Mutating a three-helix minibinder against a bacterial four-helix bundle protein

The surface that the binder covered was mainly one helical face of the target, where tyrosine and isoleucine side chains lay among polar and charged groups, with a lysine from another helix at the edge. The starting binder, 70 residues long, reached this surface with all three of its helices. Every structure and outcome described here was a computational prediction, and none came from an experiment.

Target sequence: MKYKNFEELPVWQAAVEFALKVFEFTDKADFRGFGDTKNQLERATVSISNNIAEGFERGANTELIYFLYISKGSAGECRSMLRLCEYAPRFSNFKSEISNLINRAVGISKQLNGWLESLKNSKIKGNRYLTKEDRKWIAKDKELAEFDAQMAEYRRQHLEMLERRHHDPGSAPADSALDESH

Starting binder sequence: MSRAARIVADMLEPLRQEAKDEGVDFVEILDRFAESIQELIEAGDDDDVLAEEVLSLIRTARAETAEAES

Computed backbone of the complex, before any changes:
């Protein structure tokens, strides 16, 4: 299977979904006393998708291999920091969310491993192909339009959640006098 | 095996293939790849210990290849 651009790559899409969920978690959780861990987690999660994209845009399998290994390392760093959060009593009320994030990071690492194994043994010039072996690590192929629709729905739900949080604390019934006359 | 050593080991056959495809010697391909990694380090991927380790191993492979060919 050949992809025209990195946005079509299932692993890139998974990395973006992962990053959005990580930022949702780090926005809610209290990292005081954990040094630079919040920032390190946030940088590592962005690095996953960015290195996939960088490697895809290079023309040589050798450079793609390098950037995919960097991306895999960033997924491992995310997983390690999320395990730290999982063990810390401070984050116990995020246990289910953290477990989901860890599973996502593992899935990304498996997809990257499958692609790396294919690339290191390939004689094919043109590094945008995924083999049958690579595809067994992909939970589902998605068209870009389907992924865009999924992200639009995620954005809509996130905005609704932020509006509820803004209204709930300290709200009185009178505060809900949003102008209904529109 | 360290992460850097594993990465470099996985890259050696692809790098040899690239040299064959372009009709240049292996030393030239190693030099090109080292330059790409060096540019990444200089561009602000600072504190990337892995990139420095990979660069060092590629330069070692380059020196060994050049000595064997001389």
């Amino acid at each position: 299977m050949k992809y025209k651009n990195f946005e079509e790559l299932p692993v890139w899409q998974a990395a973006v979904e992962f990053a959005l969920k990580v930022f949702e978690f780090t926005d809610k959780a209290d990292f005081r006393g954990f040094g630079d861990t919040k920032n390190q987690l946030e940088r590592a999660t962005v690095s996953i998708s960015n290195n996939i994209a960088e490697g895809f845009e290079r023309g040589a399998n050798t450079e793609l291999i390098y950037f995919l290994y960097i991306s895999k390392g960033s997924a491992g760093e995310c997983r390690s920091m999320l395990r730290l959060c999982e063990y810390a009593p401070r984050f116990s009320n995020f246990k289910s969310e953290i477990s989901n994030l860890i599973n996502r990071a593992v899935g990304i690492s498996k997809q990257l491993n499958g692609w790396l194994e294919s690339l290191k043994n390939s004689k094919i010039k043109g590094n945008r192909y995924l083999t049958k072996e690579d595809r067994k690590w992909i939970a589902k192929d998605k068209e870009l339009a389907e992924f865009d629709a999924q992200m639009a729905e995620y954005r809509r739900q996130h905005l609704e959640m932020l509006e509820r949080r803004h209204h709930d604390p300290g709200s009185a019934p009178a505060d809900s006098a949003l102008d209904e006359s529109h | 095996m360290s992460r850097a050593a594993r990465i470099v080991a996985d890259m050696l056959e692809p790098l040899r293939q690239e040299a064959k495809d372009e009709g240049v010697d292996f030393v030239e391909i190693l030099d090109r790849f080292a330059e790409s990694i060096q540019e990444l380090i200089e561009a602000g991927d600072d504190d990337d210990v892995l990139a420095e380790e990979v660069l060092s191993l590629i330069r070692t492979a380059r020196a060994e290849t050049a000595e064997a060919e001389s």

In the starting model, binder helix 1 ran along target T62, I65, Y69 and K120, and binder R3 hydrogen-bonded to the backbone of target Y69. Helices 2 and 3 met target E63, Y66, F67 and I70. Mutations always refer to the binder. Each variant was made from, and compared with, the best design up to that point, called the current lead.

E18R replaced a helix 1 glutamate that hydrogen-bonded to target T62. The mutation was predicted to be strongly deleterious. The variant could not be placed reliably on the target, so its contacts were unknown. Arginine is longer than glutamate, opposite in charge and unable to accept a hydrogen bond, so it may have been a poor partner for the threonine.

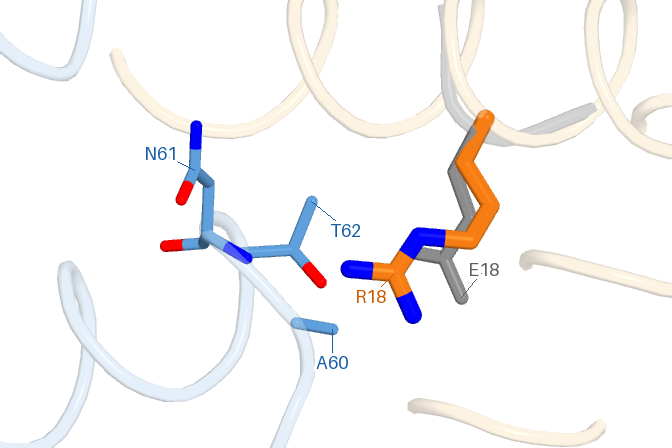
E18R laid onto the earlier design's pose near target A60, N61 and T62, with the old side chain gray, the new one orange and target residues blue. Only one of the repeated predictions is pictured each time, with dashes for its possible hydrogen bonds; the text goes by what most predictions agree on, which may be fewer bonds.

D10S/F33N/L50F touched all three helices. D10 had hydrogen-bonded to target Y69, formed a salt bridge with target K120 and packed against both. F33 had rested on target E63 and Y66, and L50 on target I70. The combination was computed to be unfavorable, and no dependable binding arrangement emerged. Serine cannot form a salt bridge and asparagine offers little nonpolar surface, but the loss could not be assigned to any one mutation.

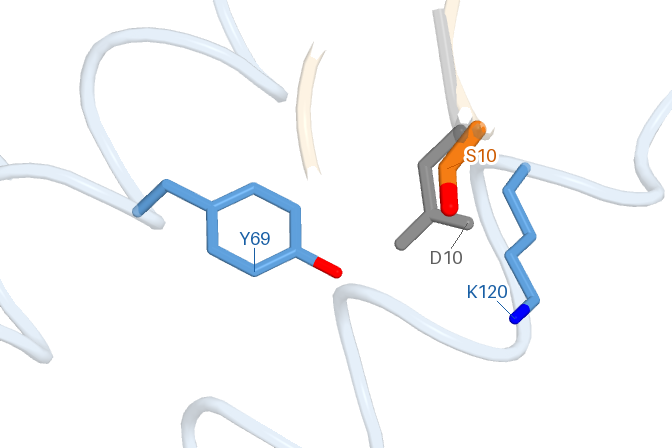
D10S laid onto the earlier design's pose, with target Y69 and K120.

L50Y changed only the helix 3 leucine that lay against target I70. The prediction was deleterious, and the binder's position became uncertain. A rigid aromatic ring with a hydroxyl may have fitted beside the isoleucine less well than the smaller, aliphatic leucine.

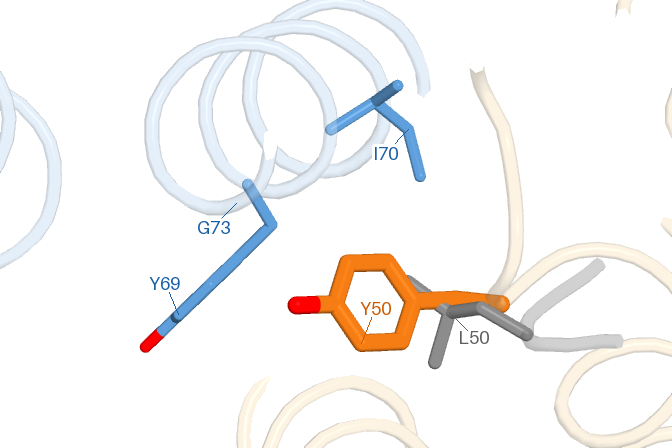
L50Y laid onto the earlier design's pose, with target Y69, I70 and G73.

In I37N/L50D/A68V, I37 of helix 2 had packed against target Y66 and L50 against target I70, while A68 of helix 3 had made no lasting contact. This variant was computed to be unfavorable, with no trustworthy model of the complex. Trading nonpolar contacts for short polar side chains was a plausible cost, although the mutations were not separated.

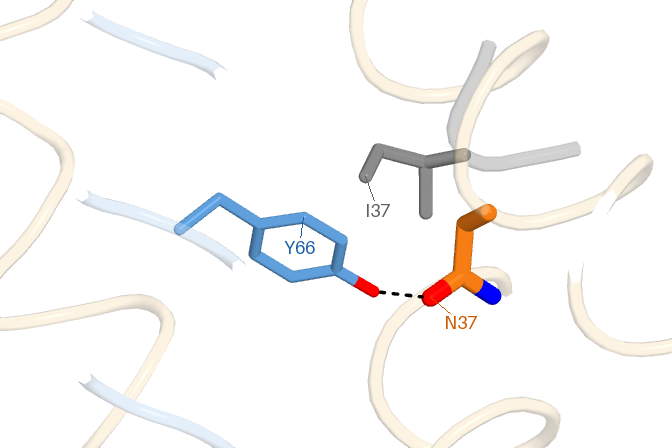
I37N with target Y66.

D10S/M11F/I37F altered the aspartate that engaged target Y69 and K120, the methionine lying on target T62 and Y66, and the isoleucine on target Y66. Together the mutations were predicted to be deleterious. How the variant would sit was unresolved. The missing salt bridge, crowding of target Y66 by the added rings, or both could have been responsible.

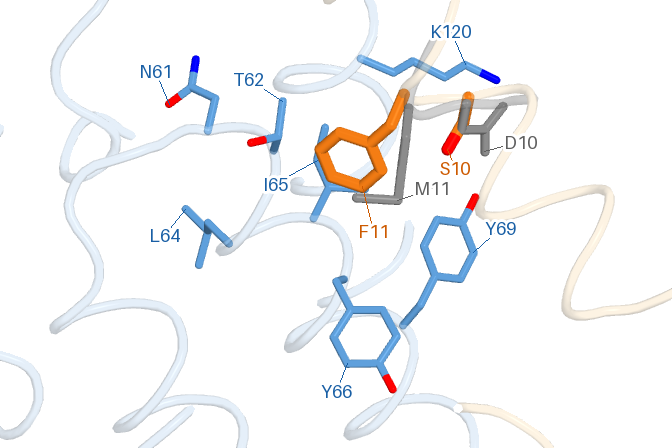
M11F and D10S laid onto the earlier design's pose, with target residues including T62, I65, Y66, Y69 and K120.

E18L/I37A/A51G replaced the hydrogen-bond partner of target T62, the isoleucine against target Y66, and a helix 3 alanine that only grazed that tyrosine. The computed effect was strongly unfavorable, and no well-defined complex was obtained. Leucine cannot hydrogen-bond through its side chain, alanine covers less surface and glycine tends to loosen a helix, so each could have contributed.

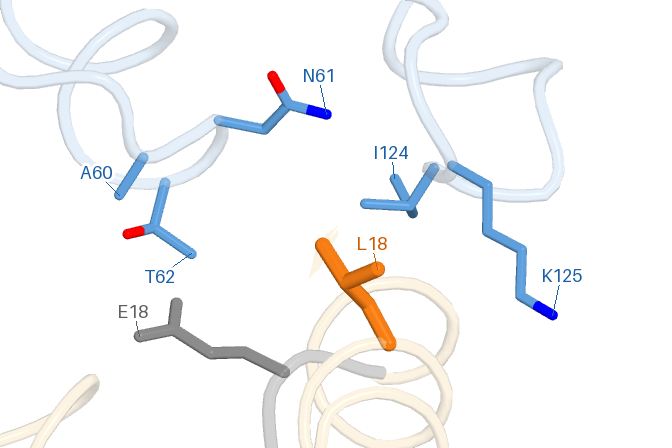
E18L with target A60, N61, T62, I124 and K125.

P14F substituted the helix 1 proline that nestled against target I65 and K120. It was predicted to be strongly deleterious, leaving the binding mode undetermined. The space may have been too shallow for phenylalanine, or the bend that proline tends to put in a helix may have helped seat its neighbors.

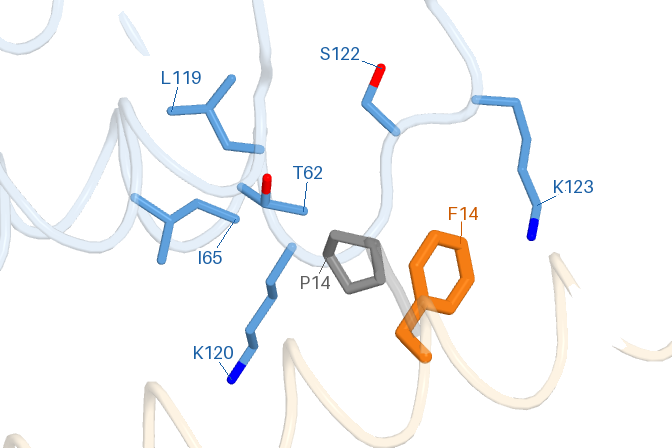
P14F laid onto the earlier design's pose, with target residues including T62, I65, L119 and K120.

R6Y/E13L/L15G lay entirely in helix 1. R6 and E13 had no persistent target contacts, and L15 packed against target T62. The set was predicted to be neutral, and the starting design remained the current lead. Y6 stayed clear of the target, L13 brushed target K120, and G15 kept only a glancing contact with target T62. Elsewhere, I7 gained packing on target Y66, M11 on target I65, and E18 on target A60. Either the L15 contact mattered little or these gains offset its loss.

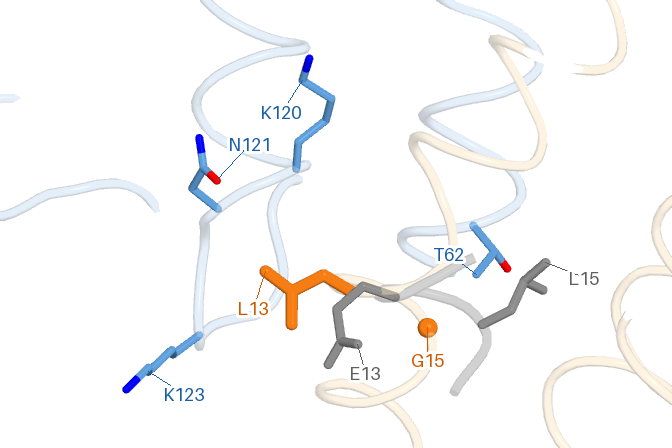
L15G and E13L with target T62, K120, N121 and K123.

D10E lengthened by one methylene the aspartate that bonded to target Y69 and K120. The mutation was computed to be unfavorable, and the variant had no reliable placement. Since the charge was unchanged, the result suggested that reach mattered: aspartate may have held its carboxylate at the right distance for both partners.

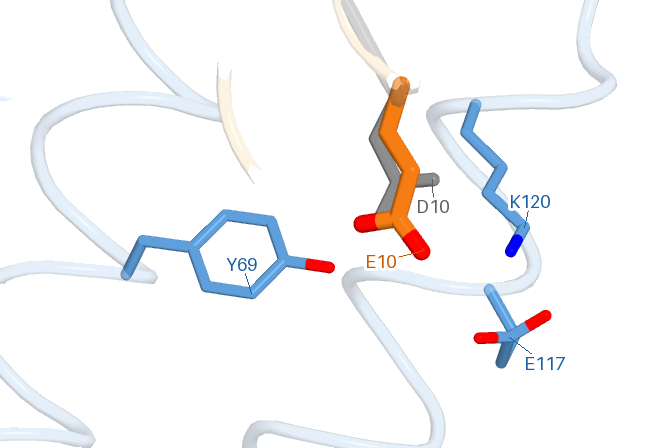
D10E laid onto the earlier design's pose, with target Y69, E117 and K120.

A51D put a carboxylate where alanine had only skimmed target Y66. This mutation was predicted to be beneficial, and the variant became the current lead. D51 hydrogen-bonded to target Y66. I7 also gained packing on that tyrosine and M11 on target I65, while L50 lost its contact with target I70. The same helix 1 gains had appeared in the neutral variant, so the new hydrogen bond, presumably to the tyrosine hydroxyl, was the likelier source of the benefit.

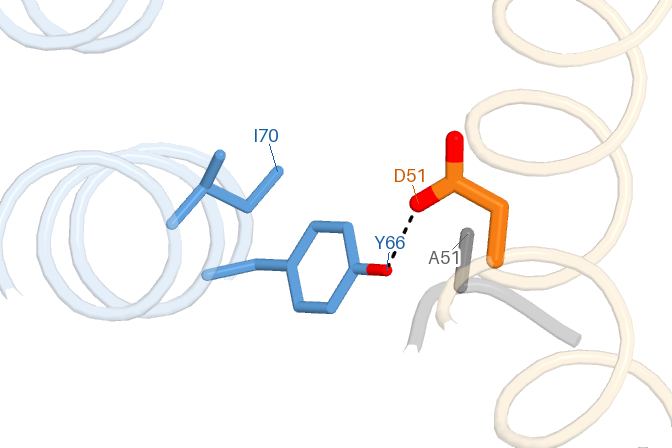
A51D with target Y66 and I70.

I37R, made on the lead carrying D51, replaced the isoleucine packed against target Y66. The computed effect was strongly favorable, and the mutation was carried forward. R37 still packed on the tyrosine and added a salt bridge with target E63, despite lying near the like charge of target R58. F33 gained contact with target T62 and D47 with target I70, while L40 left target Y66. Arginine probably suited the site because its long stem could cover the ring while its charged tip reached the glutamate. The asparagine, phenylalanine and alanine in earlier combinations could not have done both.

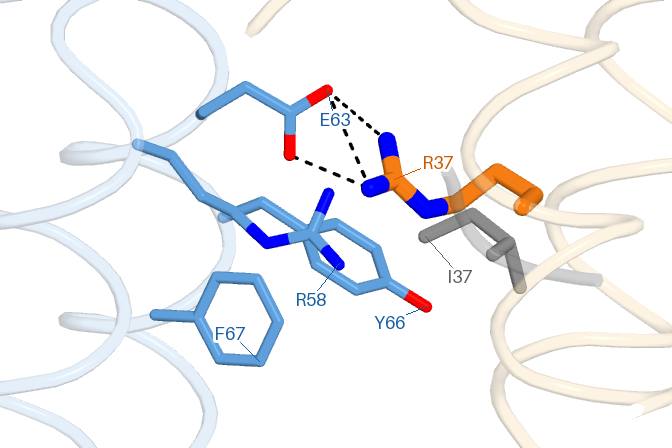
I37R with target R58, E63, Y66 and F67.

L40E changed a helix 2 leucine that, in the current lead, lay against target R58 and F67. It was predicted to be deleterious. E40 formed a salt bridge with target R58 and still touched target F67, but it also came close to the negative charge of target E54. That repulsion, along with the cost of placing a carboxylate against an aromatic ring, may have outweighed the new ion pair.

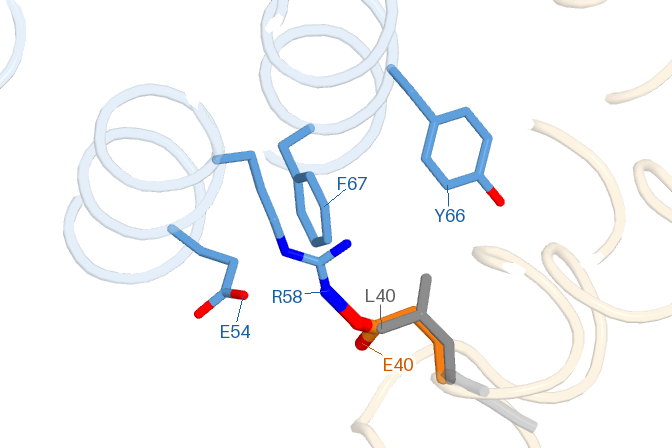
L40E with target E54, R58, Y66 and F67.

I7F/L50V/D51Y replaced I7, which packed on target Y66 and Y69, L50, which was again touching target I70 in the current lead, and D51, the hydrogen-bond partner of target Y66. The variant was computed to be strongly unfavorable and could not be positioned with confidence. It removed the helpful carboxylate and added bulky rings near target Y66, either of which might have explained the loss, and a role for the shorter V50 could not be excluded.

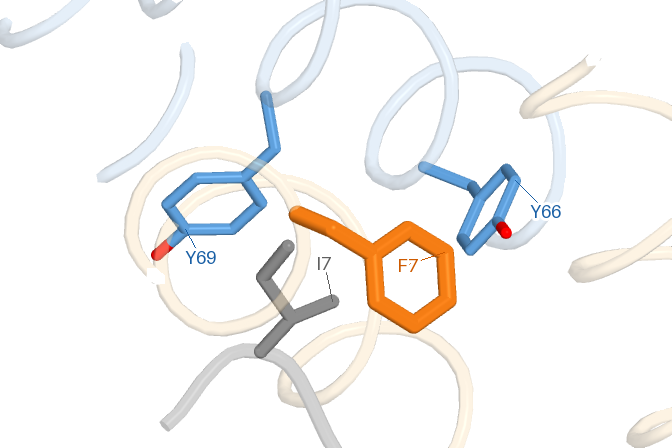
I7F laid onto the earlier design's pose, with target Y66 and Y69.

P14A/R37Q/D51P altered the proline on target I65, the arginine that met target E63 and Y66, and the aspartate bonded to target Y66. The prediction was strongly deleterious, with no credible arrangement of the two proteins. Both earlier gains had been removed at once, and proline could have distorted helix 3, so the result said little about P14A itself.

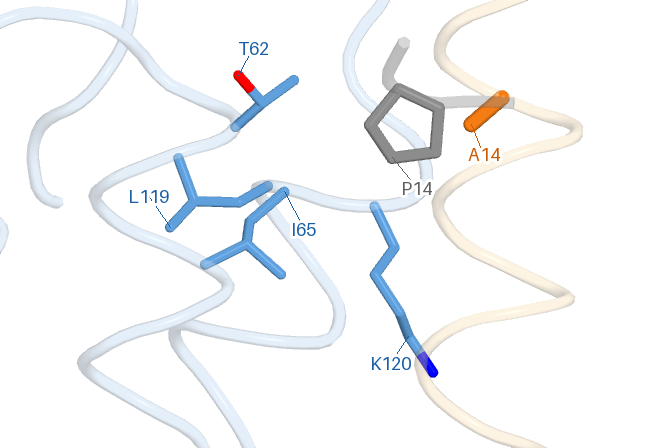
P14A laid onto the earlier design's pose, with target T62, I65, L119 and K120.

In M11L/E18Q/A61V, M11 had packed on target T62, I65 and Y66, E18 had hydrogen-bonded to and packed on target T62, and A61 of helix 3 had no consistent target contact. The combination was computed to be favorable and became the current lead. L11 kept target T62 and I65 but not Y66, Q18 retained the hydrogen bond, and V61 stayed off the target. D47 lost its contact with target I70. These contacts did not explain the gain, and no single mutation could be credited. Q18 did suggest that the bond to the threonine needed no negative charge.

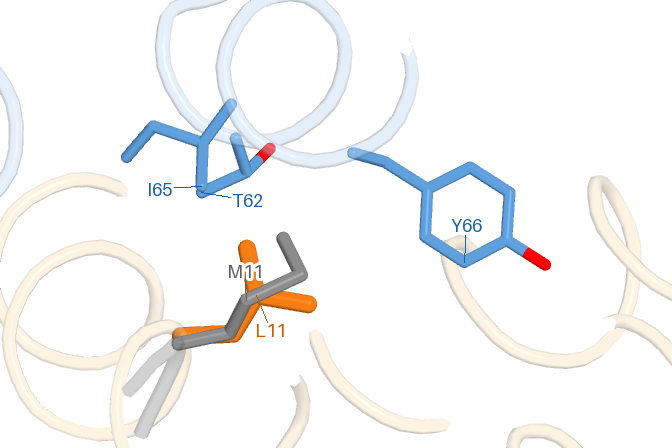
M11L with target T62, I65 and Y66.

The best design overall carried M11L/E18Q/I37R/A51D/A61V. Its predicted binding was far more favorable than that of the starting design, and its interface was modelled with confidence.

Final binder sequence: MSRAARIVADLLEPLRQQAKDEGVDFVEILDRFAESRQELIEAGDDDDVLDEEVLSLIRTVRAETAEAES

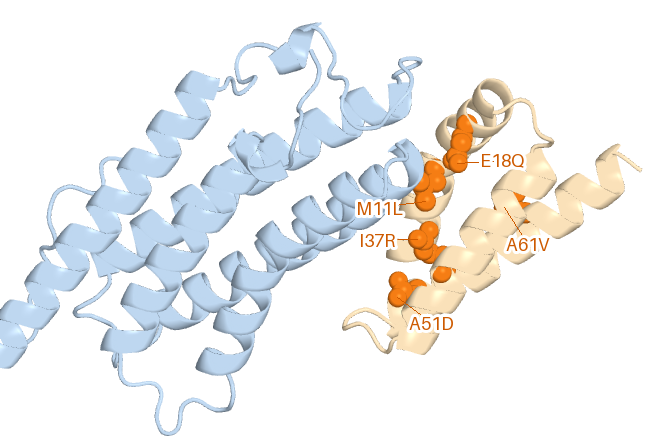
The whole final complex, with the target pale blue, the binder pale orange and side chains that differ from the start as orange spheres.

The predictions favored a binder that surrounded target Y66 with nonpolar packing and supplied well-placed polar partners around it. In the final model, binder I7, F33, R37 and V54 covered that ring. The clearest gains came from arginine at binder position 37, which also reached target E63, and aspartate at 51, which hydrogen-bonded to the tyrosine. Along binder helix 1, the predictions favored aspartate at 10 for target Y69 and K120, an aliphatic side chain at 11 and the compact proline at 14 for target I65, and glutamine or glutamate at 18 for target T62. Leucine was preferred at binder position 40, against target F67, and was not bettered at 50.

The changes to avoid, on the same predictions, were lengthening binder D10, placing arginine at 18, introducing an aromatic ring at 14 or 50, and putting an acid at 40, where the salt bridge came with a like charge nearby. Added rings at binder positions 7, 11, 37 and 51 also fared poorly, but appeared only in combinations, so that warning was less certain.